Side-chain replacements in an antibody Fv modeled against an excisionase-family DNA-binding domain

The target was an excisionase-family DNA-binding domain from Mycobacteriaceae: MTVEANTLAAQIAALITAAQVATTPSPREPLVPTLFTVPEAAKHLRCAESTVWQLLRARELRSTRVGRRRFIPADAITEYLAGMSA

The starting Fv, numbered sequentially along each chain, was: VH: EVQLLESGPELVRLGASVKVSCKASGYTFTDSEFYWVKQSHGKSLEWIGYIDVEFDKTSYNQKFKGKATLTVDKSSSTAFMHLNSLTSEDSAVYYCARTDTLGPDGMESEYWGQGTSVTVSS VL: DIVMTQAAPSVPVTPGESVSISCRSSKSLTDSDGISYLYWFLQRPGQSPQLLIYRASNRLSGVPDRFSGSGSGTAFTLRISKVEAEDVGVYYCMQDTGDTDTFGGGTKLDVK

The predicted pose of the binder on its target:
Amino acid sequence: MTVEANTLAAQIAALITAAQVATTPSPREPLVPTLFTVPEAAKHLRCAESTVWQLLRARELRSTRVGRRRFIPADAITEYLAGMSA
Amino acid sequence: EVQLLESGPELVRLGASVKVSCKASGYTFTDSEFYWVKQSHGKSLEWIGYIDVEFDKTSYNQKFKGKATLTVDKSSSTAFMHLNSLTSEDSAVYYCARTDTLGPDGMESEYWGQGTSVTVSS
Amino acid sequence: DIVMTQAAPSVPVTPGESVSISCRSSKSLTDSDGISYLYWFLQRPGQSPQLLIYRASNRLSGVPDRFSGSGSGTAFTLRISKVEAEDVGVYYCMQDTGDTDTFGGGTKLDVK
């Protein structure tokens, strides 16, 4: 009985733990800061990549370079969208 | 029209310094990245480093750290390369090149200067 | 530093023939975006280098269709079909994956 009771208790504990894991959302840690490539920014803004390049050249969308690659910071997208909704 | 005009030939003594200029015209200077290339007589191309005008950022080939210093002057639309402590191994043709940093291809608008000959005499 | 190797220092060719020039890198030039940052330049005798191919396979505007680039990762090829006399010069590959660029040693195309 003690062996069976211990096994059952272990099985119940495993089921409770599995249920808690299944019902607990796994938070995805936000990356701060988040940088978008031009293709990623185009997808996020739901526009063509050529439109993103036009916005960058017009200085309407802020960007930076990491090494020699151009990226759009997440807050630059937020700033741009806030300006559009006015 | 985009043009890059490099400074004229230099004959310099061992241990001296030289400053090569690369004057850009016909394009927005701040949208530019300039890089420099060394070519010793009869030899391959060696990349020296770049300078990004918008962010005033430089990076150098490890071989040229301490030898070359890259700068820009926005008011004259000119990129510069300073070489110090010259030796005979520094005798070469030096090219500047410019690329557009605000386009998908990066290199699509690449332009080259005509080259500056630097001769180090003993 | 990424080492770029062009194994053939020169290649003789007869006008009208096709030729391939190889370039290898010591590390993959393919970034997380799937793009290979490999460039091909031609230096004609007495001239500055000029760009022919960007990002492995894209011809610069004004470059004849007989030039094509291929490859990914660490192995790249420049193909010239129907070589013409003006194609003479030294061909260089260059990588642009980080803060430093590296040229290959060059391959001279000796058009007879």
């Amino acid at each position: 009985m003690t062996v069976e009771a211990n096994t059952l208790a272990a099985q119940i504990a495993a089921l409770i733990t599995a249920a808690q894991v299944a019902t607990t959302p796994s938070p995805r840690e936000p990356l701060v800061p988040t940088l978008f490539t031009v293709p990623e920014a185009a997808k996020h803004l739901r526009c063509a990549e050529s439109t993103v390049w036009q916005l960058l050249r017009a200085r309407e969308l802020r960007s930076t370079r990491v090494g020699r690659r151009r990226f759009i910071p997440a807050d630059a997208i937020t700033e741009y969208l806030a300006g559009m909704s006015a | 029209e985009v043009q890059l005009l490099e400074s004229g030939p230099e004959l310099v003594r061992l241990g001296a310094s030289v400053k090569v200029s690369c004057k850009a015209s016909g394009y927005t200077f701040t949208d530019s990245e300039f890089y420099w290339v060394k070519q010793s007589h009869g030899k391959s191309l060696e990349w020296i480093g770049y300078i990004d005008v918008e962010f005033d950022k430089t990076s150098y080939n490890q071989k040229f750290k301490g030898k070359a210093t890259l700068t820009v002057d926005k008011s004259s639309s000119t990129a510069f390369m300073h070489l110090n402590s010259l030796t005979s191994e520094d005798s070469a043709v030096y090219y500047c090149a410019r690329t557009d940093t605000l386009g998908p291809d990066g290199m699509e608008s690449e332009y080259w200067g005509q080259g500056t000959s630097v001769t180090v005499s003993s | 530093d990424i080492v770029m190797t062009q194994a053939a220092p020169s290649v003789p060719v007869t006008p009208g023939e096709s030729v391939s020039i190889s370039c290898r890198s010591s590390k993959s030039l393919t970034d997380s975006d799937g793009i290979s940052y490999l460039y091909w330049f031609l230096q004609r005798p007495g001239q500055s280098p000029q760009l022919l191919i960007y990002r492995a396979s894209n011809r610069l505007s004004g470059v004849p269709d007989r030039f094509s680039g291929s490859g990914s990762g660490t192995a790249f090829t420049l193909r010239i079909s129907k070589v013409e006399a003006e194609d003479v010069g030294v061909y260089y590959c260059m990588q642009d994956t980080g803060d430093t660029d590296t040229f290959g040693g060059g391959t001279k195309l000796d058009v007879k």

All structures and binding outcomes here were predicted by computation, not measured.

The first variant, heavy D100N + G103T, was predicted to leave binding about unchanged. Heavy Asp100 had formed a salt bridge with target Arg57, which neutral asparagine could not keep. Thr103, like the glycine before it, only grazed target Trp53 and Arg57. The Fv shifted and heavy Glu110 paired with target Arg68, perhaps offsetting the loss. The starting design remained the current lead.

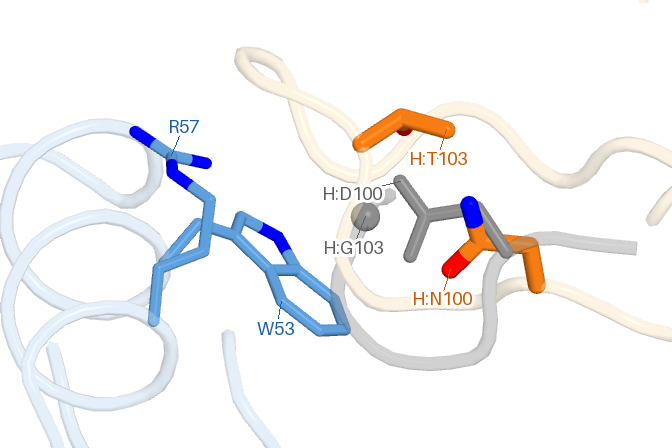
Heavy D100N + G103T near target Trp53 and Arg57, with old side chains gray, new ones orange and target residues blue. Here and below, any dashes link polar atoms that lie close in one sampled model; the text counts only contacts that most of the models share.

With heavy L102E + G103L, computed binding again held roughly level. Heavy Leu102, in CDR-H3, had rested against target Arg57 and Arg70. Glutamate kept the backbone hydrogen bond to Arg57 but lay against Trp53, forming no salt bridge despite the nearby arginines. Heavy Leu103 stayed at the margin as the Fv moved. Neither replacement was kept.

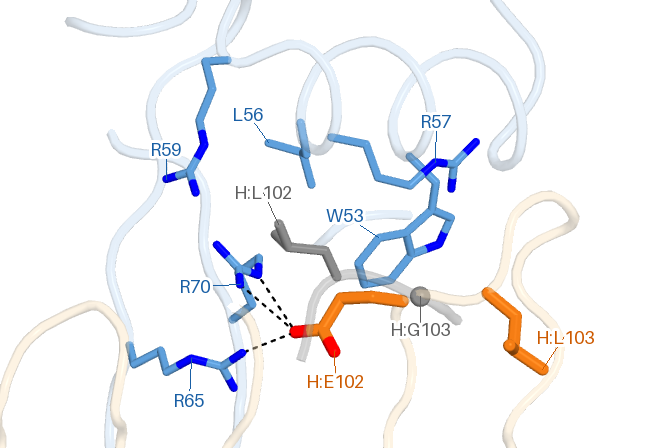
Heavy L102E + G103L with target Trp53, Arg57 and Arg70.

Heavy K57L + G103N + light Y37F was predicted to impair binding and was discarded. Heavy Lys57 and Gly103 had been peripheral, whereas light Tyr37 had leaned on target Arg69. Phenylalanine would keep that ring without its hydroxyl, but the variant could not be placed reliably on the target, so contacts could not explain the decline.

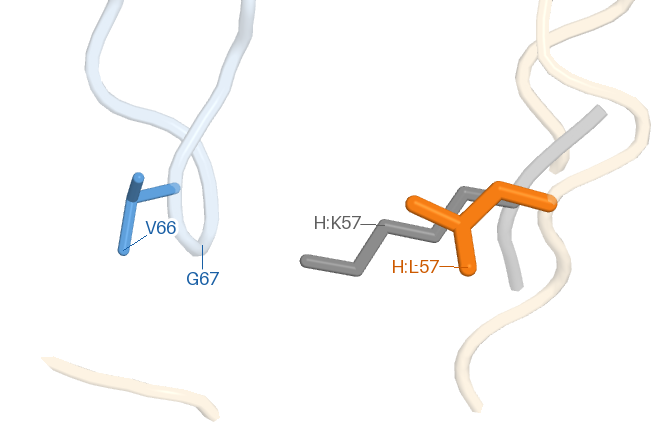
Heavy K57L near target Val66 and Gly67, with the variant superimposed on the earlier design's pose.

Heavy E110G + light D101S made little difference to computed binding, and the current lead stood. Heavy Glu110 had no lasting contact to lose, but light Ser101 gave up the aspartate's salt bridge to target Arg68. That arginine gained a hydrogen bond from heavy Tyr35 and had other acidic partners, which may have cushioned the change.

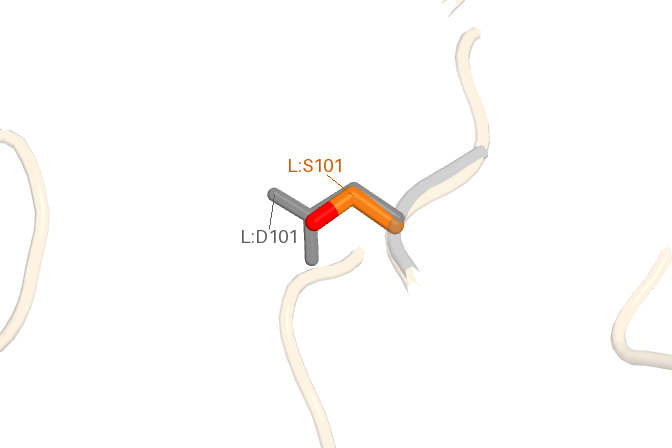
Light D101S, with the old binder superimposed on the new pose and no target residue near enough to draw.

Heavy Y50W + L102Y was predicted to improve binding greatly and became the current lead. In CDR-H2, Trp50 extended the tyrosine's contact with target Arg68 to Gly67. Heavy Tyr102 kept leucine's contacts, reached target Leu56 and Arg59 as well, and hydrogen-bonded to Arg59 and Arg70. Tyrosine plausibly suited this patch because it offers a flat face to arginine and leucine side chains along with a polar hydroxyl, although the two replacements were not tested separately.

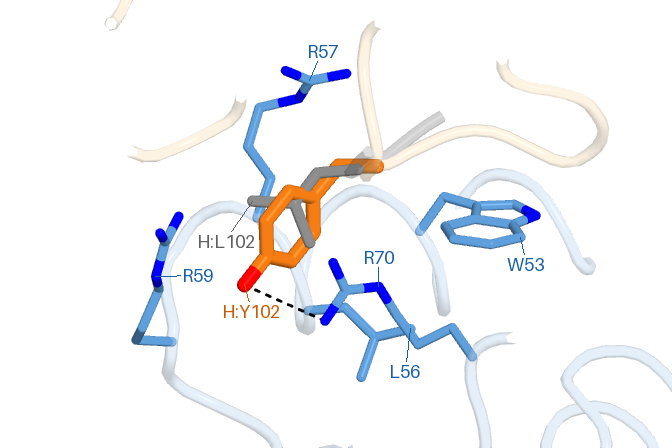
Heavy L102Y among target Leu56, Arg57, Arg59 and Arg70.

Computed binding went down sharply with heavy F55E + Y102L + light D101T, which was set aside. Heavy Phe55 had covered target Thr64 and Arg65, while glutamate only brushed Arg65. Heavy Leu102 lost the tyrosine's reach to target Leu56 and Arg59 and its side-chain hydrogen bonds, and light Thr101 lost the bridge to target Arg68. Any of these losses could have contributed.

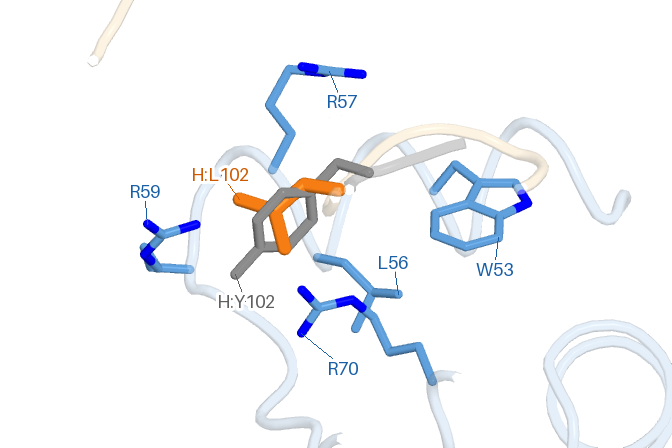
Heavy Y102L beside target Leu56, Arg57, Arg59 and Arg70.

Heavy W50Y + T58I + Y102L was computed to be strongly unfavorable and was also dropped. It amounted to the starting design with isoleucine at heavy position 58, where neither side chain engaged the target. Heavy Tyr50 merely skimmed target Gly67, and Leu102 settled against target Trp53 and Arg70. In the shifted complex, heavy Asp31 and Asp100 both parted from target Arg57.

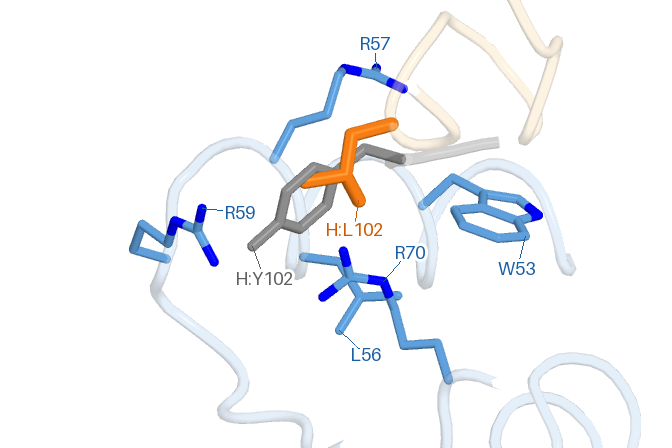
Heavy Y102L with target Trp53, Arg57 and Arg70.

Heavy E33Q + Y102D was predicted to impair binding severely, leaving the current lead in place. Heavy Glu33, in CDR-H1, had bridged target Arg65 and Arg68; glutamine still touched Arg68 and hydrogen-bonded to the Gly67 backbone, but lacked the charge. Heavy Asp102 formed salt bridges with target Arg65 and Arg70 while giving up the ring's broad contact, and the bridges to Arg57 broke as the Fv moved. The new charge pairs apparently could not repay these losses.

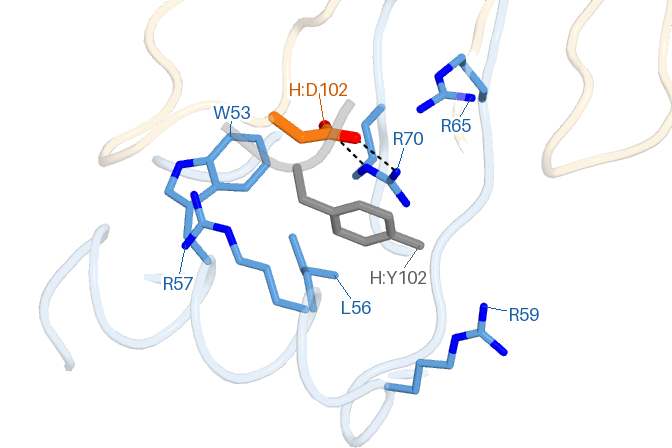
Heavy Y102D among target Trp53, Arg57, Arg65 and Arg70.

For heavy D31Q + T101W, computed binding fell steeply, and neither replacement was retained. Heavy Gln31 only touched target Arg59, where aspartate had bridged both Arg57 and Arg59. Heavy Thr101 had nestled against target Arg65 and bonded to Arg70 through its backbone and side chain. Tryptophan lay against target Trp53 instead, in an altered pose, and may have been too bulky for the threonine's niche.

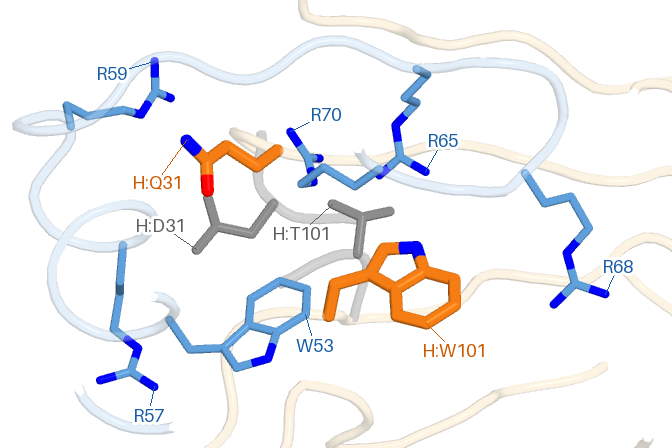
Heavy D31Q + T101W with target Trp53, Arg57, Arg59, Arg65 and Arg70.

Heavy F55E + G103T + M107I was predicted to improve binding and became the current lead. This time heavy Glu55 replaced the phenylalanine's nonpolar contact with hydrogen bonds to target Thr64 and the Arg65 backbone, polar groups on a strand that a phenyl ring cannot satisfy. Heavy Thr103 remained marginal, position 107 stayed clear of the target, and heavy Glu54 lost its bridge to target Arg70. The new bonds were a plausible source of the gain, though their absence in the earlier F55E variant suggested that they depended on context.

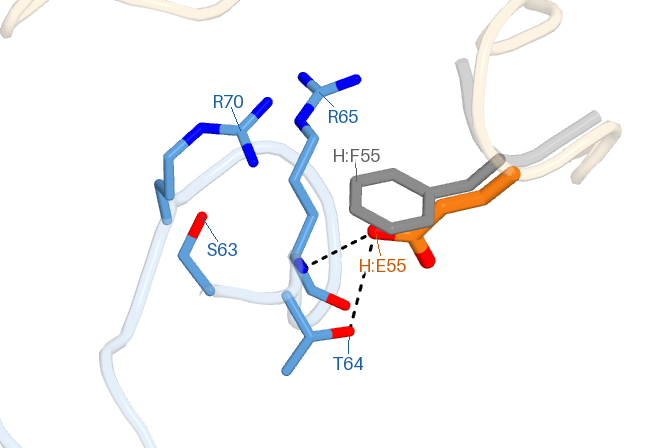
Heavy F55E beside target Thr64 and Arg65.

Heavy T30V + Y102A was computed to be highly unfavorable and was rejected. Heavy Val30 touched target Arg57, but the threonine's backbone bond to Arg59 was gone. Heavy Ala102, presumably too small to span the tyrosine's patch, met only target Trp53. The Fv shifted, and heavy Glu55 and Asp100 lost their bonds to the target.

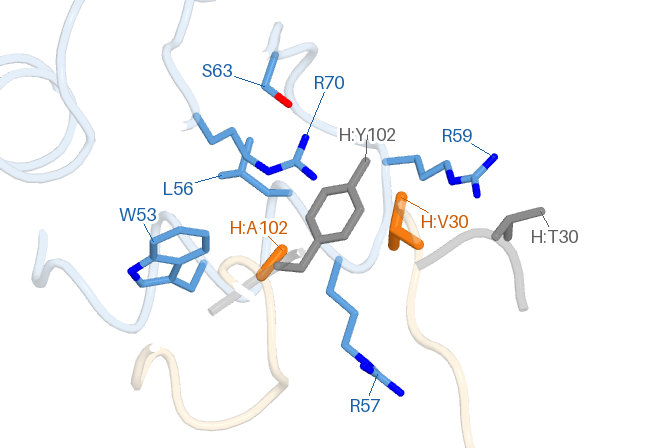
Heavy T30V + Y102A with target Trp53, Leu56, Arg57, Arg59 and Arg70.

With heavy D100N + light D99G, computed binding went down substantially, so the current lead was kept. Light Asp99 had only skirted target Gly67 and Arg68, and glycine made no stable contact. Heavy Asn100 again lost the bridge to target Arg57, and as the pose changed, heavy Asp31 lost its own. Since D100N had been tolerated in another combination, the cause may have been this wider release of Arg57 or a more flexible light-chain loop.

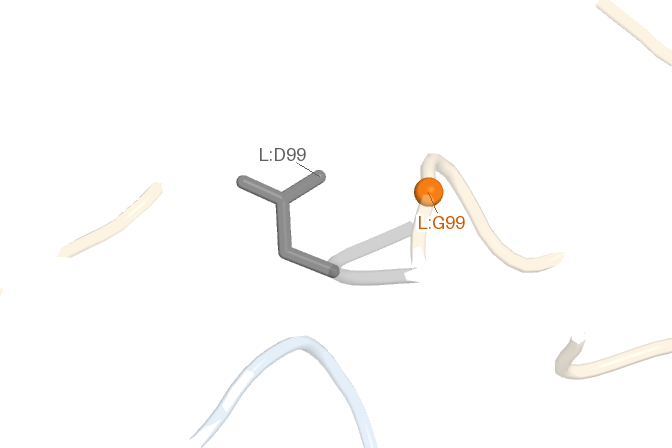
Light D99G, with the old binder overlaid on the new pose and no target residue close enough to show.

Heavy D31Y + Y102R was predicted to impair binding greatly and was not carried forward. Heavy Tyr31 surrendered the bridges to target Arg57 and Arg59 and found no steady partner. Heavy Arg102 held on to target Arg57 but brought a positive charge close to Arg59, and the Fv moved. Removing an acid and adding a base probably both suited this cationic surface poorly.

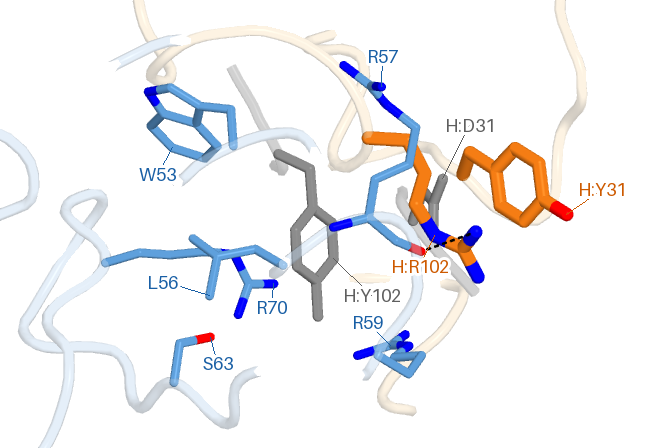
Heavy D31Y + Y102R near target Arg57, Arg59 and Arg70.

Computed binding went up with heavy W50Y + light D96N, which became the current lead. Heavy Tyr50 kept contact with target Arg68 but not Gly67. In CDR-L3, light Asn96 lost the aspartate's bridge to target Arg68 and its backbone bond to Arg69, while light Tyr37 gained a hydrogen bond to Arg69. These contacts did not clearly explain the gain. Tryptophan's dispensability did suggest that heavy Tyr102 had supplied most of the earlier large advance.

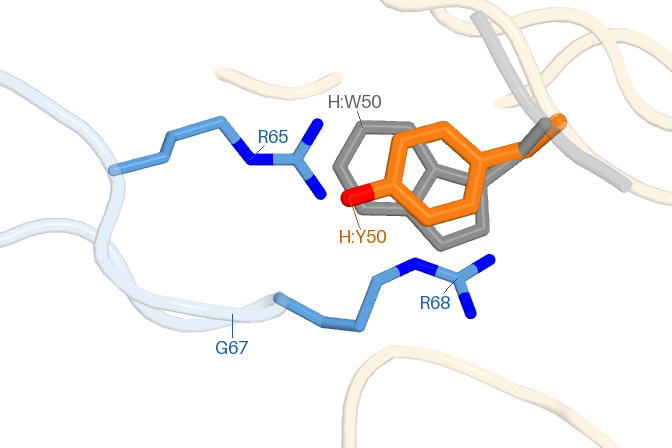
Heavy W50Y beside target Arg65, Gly67 and Arg68.

Heavy Y50F + light N96L was predicted to impair binding and was not adopted. Heavy Phe50 lay against target Gly67 and Arg68, and light Leu96 against Arg68 and Arg69, both more extensively than their predecessors. Although new contacts also appeared elsewhere, heavy Glu55 lost its bond to the target Arg65 backbone and heavy Tyr102 its bond to Arg70. The added nonpolar contact may not have been worth those hydrogen bonds.

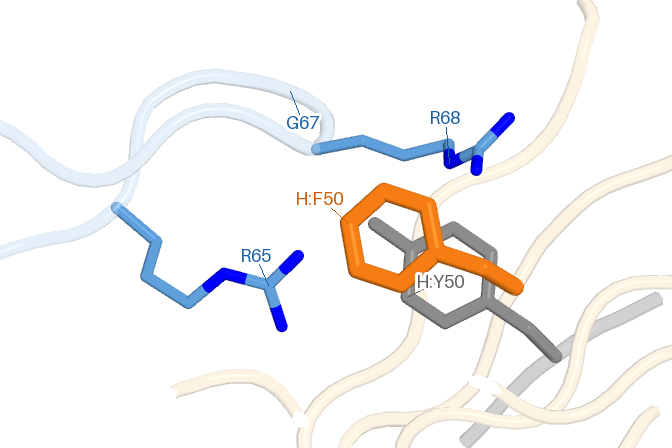
Heavy Y50F beside target Arg65, Gly67 and Arg68.

The best design therefore carried heavy F55E + L102Y + G103T + M107I + light D96N, with tyrosine restored at heavy position 50. Its interface was modeled with confidence, and it was predicted to bind far better than the start.

Its sequence was: VH: EVQLLESGPELVRLGASVKVSCKASGYTFTDSEFYWVKQSHGKSLEWIGYIDVEEDKTSYNQKFKGKATLTVDKSSSTAFMHLNSLTSEDSAVYYCARTDTYTPDGIESEYWGQGTSVTVSS VL: DIVMTQAAPSVPVTPGESVSISCRSSKSLTDSDGISYLYWFLQRPGQSPQLLIYRASNRLSGVPDRFSGSGSGTAFTLRISKVEAEDVGVYYCMQNTGDTDTFGGGTKLDVK

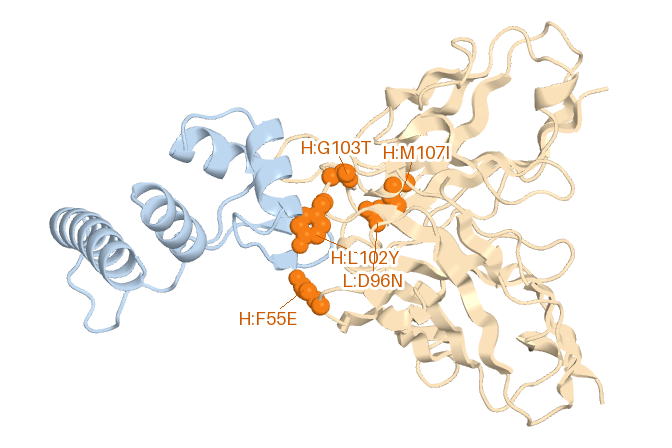
The final complex, with the target pale blue, the binder pale orange and side chains differing from the start as orange spheres.

On this arginine-rich target, the predictions favored aromatic contact supported by well-placed acids. The clearest preference was for heavy Tyr102 against target Leu56, Arg57, Arg59 and Arg70, beside a small, hydrogen-bonding heavy Thr101. Heavy Asp31, Glu54 and Asp100 supplied charge for target Arg57 and Arg59, while heavy Glu33, heavy Asp52 and light Asp101 served Arg65 and Arg68. Heavy Glu55 bonded to the target strand at Thr64 and Arg65, and heavy Tyr50, heavy Pro104 and light Tyr37 covered target Arg68, Trp53 and Arg69, respectively.

Not every acid was needed, as light Asn96 and Ser101 showed. Within the limits of replacements tested in combination, the predictions argued against losing the ring at heavy 102 or placing a positive charge there, adding bulk at heavy 101, stripping target Arg57 of its acidic partners, and trading polar side chains for nonpolar ones around target Arg68.